The target is a gene transfer agent protein from Rhodobacterales, or possibly one domain of it. The site lies across several strands and neighboring loops, where hydrophobic side chains sit among arginines and other polar residues.

Target sequence: MQKEFRALLKGSAAVSALASAIDWGLLPQSVALPAIALELIDNADGLTMQGPDGLWRGRVQVDCYAGTYGGAVALSEAVIDLLSGYRSGNWRLIMLVAQRSNTETRASDQPYRISVDFMTNWRKTNG

The binder is a 74-residue miniprotein, and it starts as: SRRAGLTPAEAAQELRDLIELLAWFRANGEKLLHPIDLDPPPGSPEALRARRRDIRRAERAMEQVILDFIAELA

Computed backbone of the complex, before any changes:
């Protein structure tokens, strides 16, 4: 599921035009901005919630970093346009469930960050 | 994203899957307010209101996905 989620973002022309890096976990401090960091929230210990029909559910936090607030917004909007309501192949549905920014907690030497959370519903079978 | 070339059986299964996912989200949406979402400070009334608003927005968006899919089948 994690490799496939990153591949969705990398496969988007709009997202790839904006983000210089898209990776799980911590980004290097030297990374060129804008950049995306991915984190699996509800499966931090590797467990997946199963529902009807053997679906695998997860929650993914997508951190959109940029040197300006407008850049972080533009990146987050491209991510939302791609992923909210997404249905294709093994992805039964991806839904935006939360959005927040670091504007209130940001130190002046930190990049702007907009975090968007998606609930993912992924079928592990051949379908 | 739309799917091209679905058979009637495939379309019926896709619709059933979407309806079941919406039902699951309605029953389990409180988990999105659960402490496992660590980014907003827990417990503030403002954070709780924002989270509930986001959940209602996601529910309505999911309903619209179902309605759009039904319209594509017509």

All structures here are computed, and every statement about binding is a prediction drawn from a modeled interface, not a measurement. Each step makes substitutions in the template, the best design so far.

## Step 1: R3I/L21E/K31S

The starting binder has no reliable placement on the target, so its contacts are unknown. What happens when its loop residue Arg3 becomes isoleucine, while Leu21 and Lys31 in helix 1 become glutamate and serine?

Predicted affinity falls, and the template stays. The variant cannot be placed either, so no contact explains the loss.

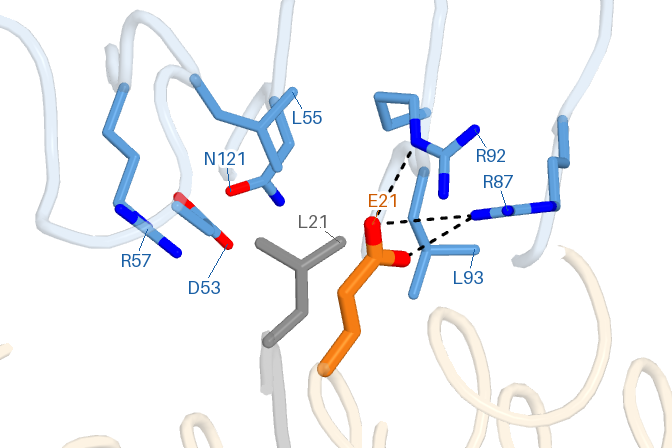
L21E near target Leu55, Arg92, Leu93 and Asn121, with the old side chain gray, the new one orange and target residues blue. Dashes in these pictures mark polar contacts in a single prediction; the text goes by what most predictions agree on, which may be fewer bonds.

## Step 2: D37P

Binder Asp37 lies in a loop and has no known partner. Does proline, which removes a charge and restricts the backbone, help?

No, predicted affinity falls. The binder still has no settled position, and the substitution is dropped.

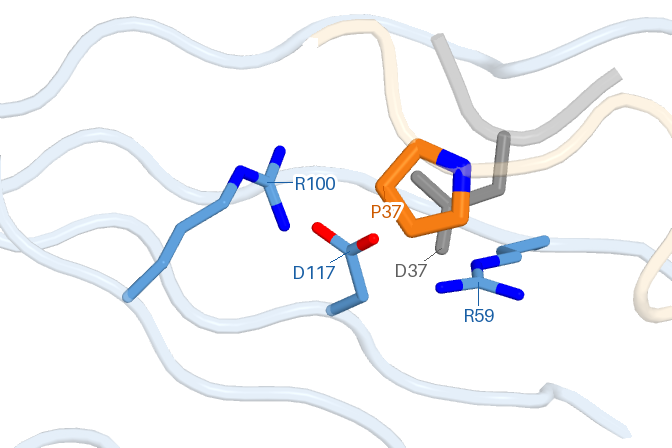
D37P with target Arg59, Arg100 and Asp117.

## Step 3: E14Q/D54G

What comes of removing two binder acids with no assignable contacts, Glu14 in helix 1 and Asp54 in helix 2?

Predicted affinity hardly moves, and the template is unchanged. With docking still uncertain, this says little about either position.

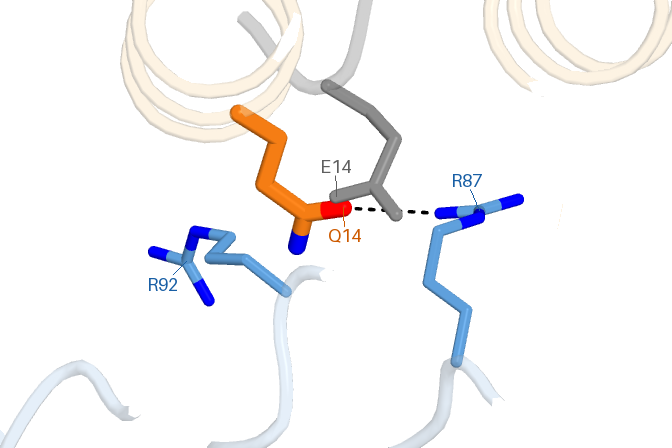
E14Q with target Arg87 and Arg92.

## Step 4: H34R/A50R

Binder His34, in the loop, and Ala50, in helix 2, also lack known partners. What if both become arginine?

Predicted affinity rises sharply, and this design, which docks in a defined way, becomes the template. Arg34 hydrogen-bonds to the backbone of target Asp42 and rests against Asn43 and Ala44, while its own backbone bonds to target Arg59. Binder Arg50 makes no lasting contact. That suggests Arg34 anchors the loop, although the two substitutions are not tested separately.

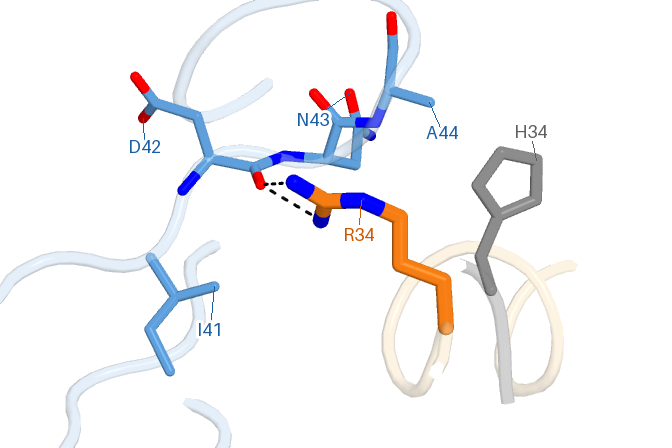
H34R with target Ile41, Asp42, Asn43 and Ala44.

## Step 5: L18M/A23D/W24F

In helix 1, Leu18 lies against target Arg87, Trp24 lies against target Arg57, and Ala23 has no steady partner. How does the binder fare with methionine at 18, an acid at 23 and a smaller ring at 24?

Predicted affinity falls steeply, and the defined docking disappears. Poorer packing against the arginines is one possible cause, but the new acid cannot be excluded.

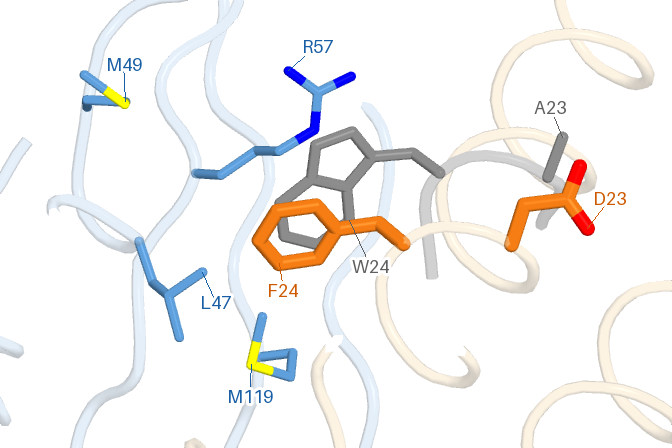
W24F and A23D with target Leu47, Met49, Arg57 and Met119.

## Step 6: L18Q/L21Q

Binder Leu18 touches target Arg87, and binder Leu21 nestles against target Arg92, Leu93 and Asn121. Can two glutamines do that work?

They bring a large fall in predicted affinity and leave no dependable binding arrangement. Polar amides are costly to bury without hydrogen-bond partners, so at least one of these positions probably needs a nonpolar side chain.

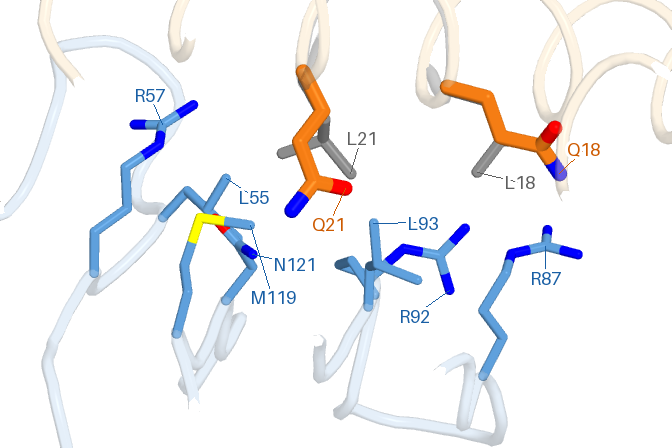
L21Q and L18Q, laid onto the template's pose, with target Arg87, Arg92, Leu93 and Asn121.

## Step 7: R3W/I36Y/M62L

Binder Arg3 has no steady contact, Ile36 in the loop touches target Ile41, and Met62 in helix 2 covers target Leu93, Met95 and Met119. What do two aromatic rings and a leucine do here?

Predicted affinity falls a long way, and the binder's placement becomes uncertain. Branched leucine may fit the hydrophobic patch less well than flexible methionine, or tyrosine may crowd the loop.

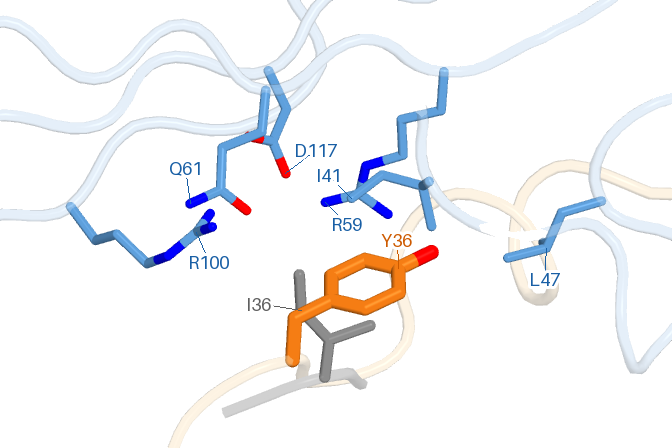
I36Y with target Ile41, Arg59, Gln61 and Arg100.

## Step 8: L18T/R34V

Binder Leu18 leans on target Arg87, while binder Arg34 hydrogen-bonds to target Asp42 and Arg59. Do short, branched side chains suit these places?

The result is a steep fall in predicted affinity, with no trustworthy docking. Valine cannot form side-chain hydrogen bonds, and threonine favors a helix less than leucine does, so either could contribute.

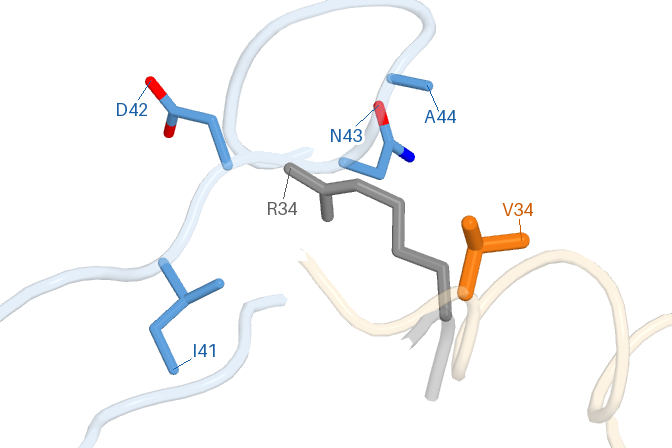
R34V, laid onto the template's pose, with target Ile41, Asp42, Asn43 and Ala44.

## Step 9: E14D/L33Q

In helix 1, Glu14 forms salt bridges with target Arg87 and Arg92, and Leu33 sits against target Arg59 and Val97. What follows from shortening the acid and making position 33 polar?

Predicted affinity falls heavily, and the complex is no longer well defined. Aspartate may not reach both arginines, and glutamine may be a poor neighbor for Val97.

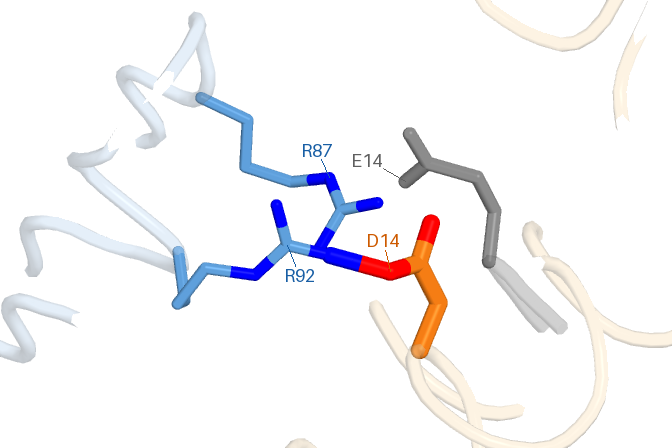
E14D with target Arg87 and Arg92.

## Step 10: L18D/L21Q/L32Y

Binder Leu18 and Leu21 cover the area around target Arg87 and Leu93. Binder Leu32 touches target Met119 and Arg59, and bonds to the latter through its backbone. Could an acid, an amide and a phenol ring serve instead?

Again predicted affinity falls greatly and the docking is lost. Aspartate might have paired with Arg87, but giving up leucine packing seems to outweigh any such attraction. The design from step 4 remains the template.

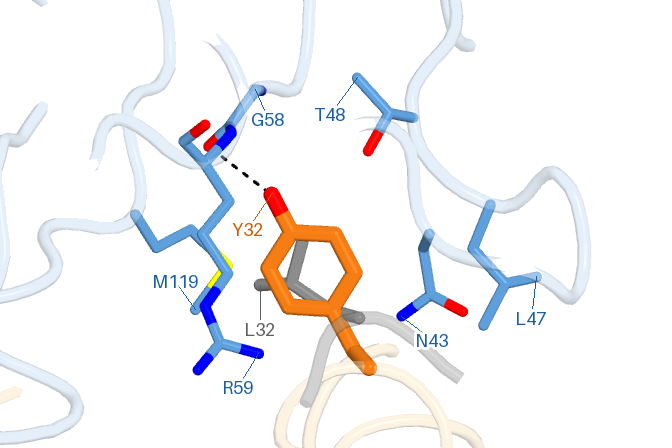
L32Y with target Leu47, Arg59 and Met119.

## Step 11: L21M

Binder Leu21 meets target Arg92, Leu93 and Asn121. What difference does a longer, unbranched methionine make?

A large rise in predicted affinity makes this the new template. Met21 keeps those neighbors and also reaches target Leu55. Elsewhere, binder Asp54 gains contact with target Ala98, while binder Ala61 eases away from target Met95. Methionine probably fills the space better while staying nonpolar, unlike the glutamate and glutamine tried here.

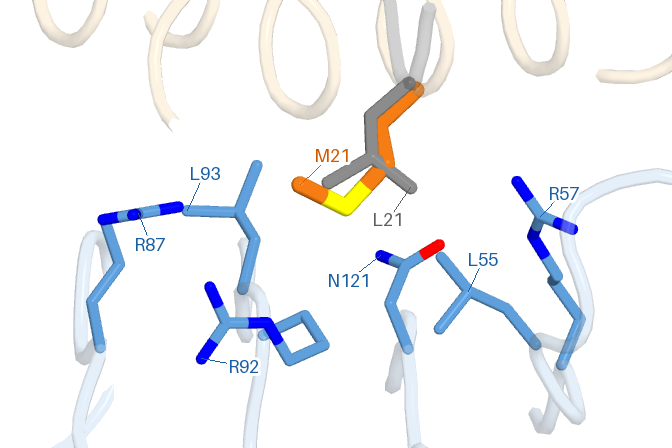
L21M with target Leu55, Arg92, Leu93 and Asn121.

## Step 12: M21F/R34K

Binder Met21 spans target Leu55, Arg92, Leu93 and Asn121, and binder Arg34 bonds to target Asp42 and Arg59. How do phenylalanine and lysine, respectively still nonpolar and still positive, compare?

Predicted affinity falls, and the binder shifts. Phe21 trades target Leu55 and Arg92 for Arg57, Met119 and Thr120, while Lys34 only grazes target Arg59. The salt bridges from binder Glu14 to target Arg92 and from binder Asp37 to target Arg100 break. Shape and hydrogen bonding appear to matter beyond general chemical type.

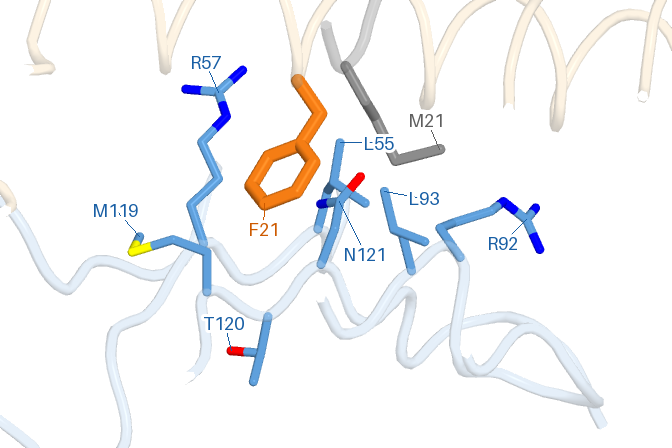
M21F with target Leu55, Arg57, Leu93 and Met119.

## Step 13: E20A

Glu20 in helix 1 just brushes target Asp53. Does trimming it to alanine matter?

Predicted affinity holds about level, so the template keeps Glu20. Ala20 has no steady partner. Binder Arg34 gains a salt bridge to target Asp42, and binder Trp24 loses contact with target Met119. Position 20 seems peripheral.

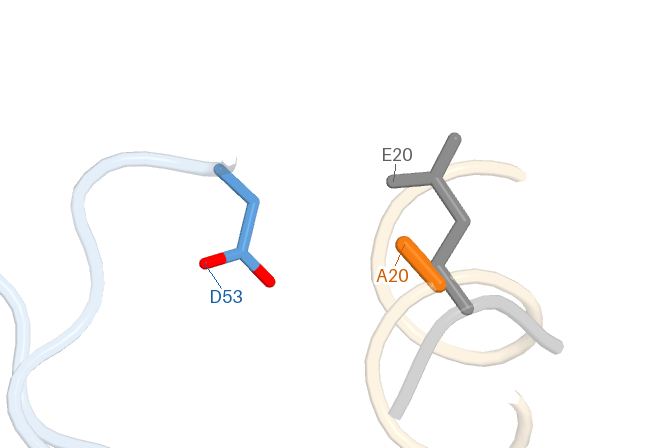
E20A with target Asp53.

## Step 14: I36T/A61G/L67R

Binder Ile36 rests on target Ile41. In helix 2, Ala61 skims target Met95 and Leu67 has no stable contact. What happens when the first two shrink and the third gains a charge?

Predicted affinity rises, and all three substitutions enter the template. Thr36 lightly touches target Ile41, Arg59 and Gln61, Gly61 still skims Met95, and Arg67 finds no steady partner. The added contacts are nearby: binder Asp37 forms a salt bridge with target Arg113, and binder Leu38 settles against target Arg100 and Ser101. A smaller residue at 36 may let the loop seat better, but no substitution can be credited alone.

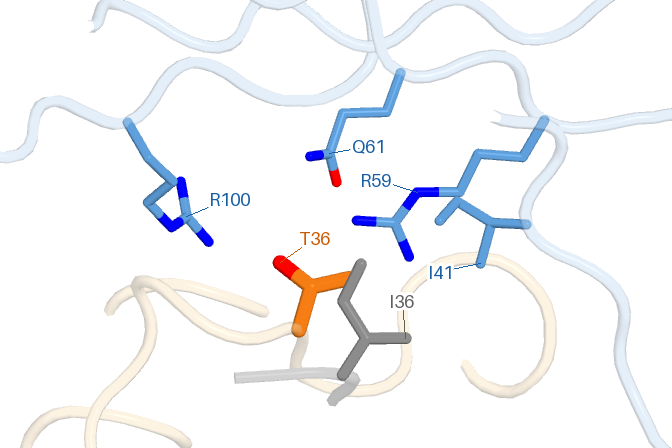
I36T with target Ile41, Arg59, Gln61 and Arg100.

## Step 15: F69R

Phe69 in helix 2 makes only glancing contact with target Arg87. How does arginine fare at this edge?

Predicted affinity falls sharply, and Phe69 stays. Arg69 puts a positive charge close to Arg87. Binder Glu14 loses its salt bridge to target Arg92, and binder Phe25 loses its packing with target Val97. Repulsion probably disturbs the wider interface.

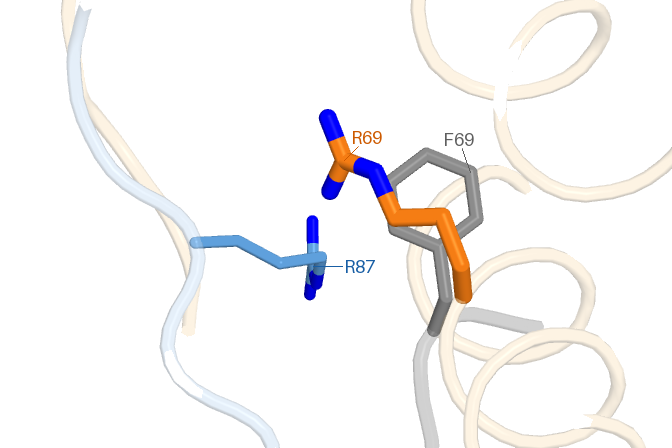
F69R with target Arg87.

## Step 16: M21F/R34P

Binder Met21 lies among target Leu55, Arg92, Leu93 and Asn121, while binder Arg34 engages target Asp42, Asn43 and Arg59. What if phenylalanine at 21 is paired with proline at 34?

The fall in predicted affinity is large. Phe21 takes the same neighbors as in step 12, and Pro34 only brushes target Arg59 and Asp117. Binder Glu14 loses its salt bridge to target Arg92, and binder Leu32 and Met62 lose packing with target Arg59 and Met119, respectively. Since the lysine version suffers less, proline likely adds to the damage, perhaps through its rigidity and missing backbone NH.

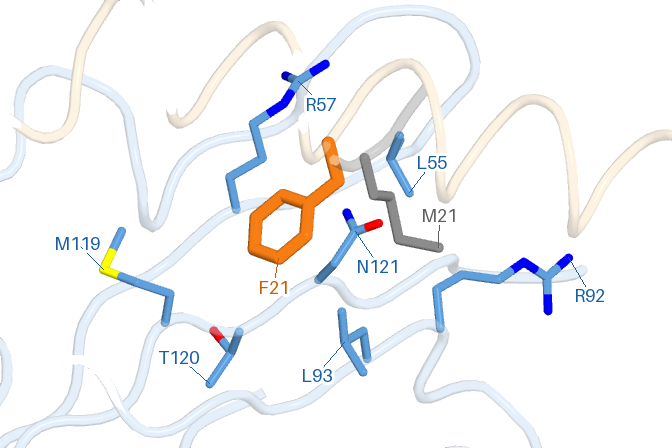
M21F with target Arg57, Leu93, Met119, Thr120 and Asn121.

## What this target wants

The best design comes from step 14. It carries L21M/H34R/I36T/A50R/A61G/L67R, and its predicted affinity is far above that of the start.

Its sequence: SRRAGLTPAEAAQELRDLIEMLAWFRANGEKLLRPTDLDPPPGSPEALRRRRRDIRRAERGMEQVIRDFIAELA

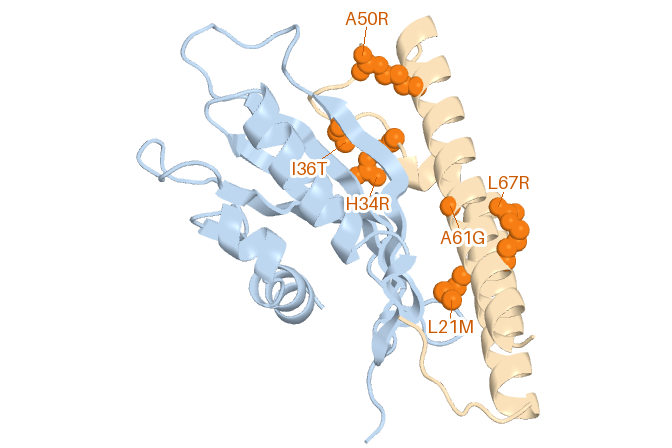
The whole final complex, with the target pale blue, the binder pale orange and side chains that differ from the start as orange spheres.

The predictions favor a nonpolar binder face laid across the target's strands. The clearest preference is for methionine at binder position 21, reaching target Leu55 and Leu93. Binder Leu18, Trp24, Phe25, Leu32, Leu33 and Met62 extend that face over target Val97, Met119 and the nearby arginines, although none is tested alone.

Around this face, the predictions favor polar groups with the right reach: binder Glu14 pairing with target Arg87 and Arg92, and binder Arg34 bonding to target Asp42 and Arg59. The best model also brings binder Asp37 to target Arg113 and binder Leu38 against target Arg100.

They disfavor a positive charge at binder position 69, beside target Arg87. On the weaker evidence of combined substitutions, they also argue against polar residues at binder positions 18 and 21, phenylalanine at 21, and replacing Arg34, even with lysine.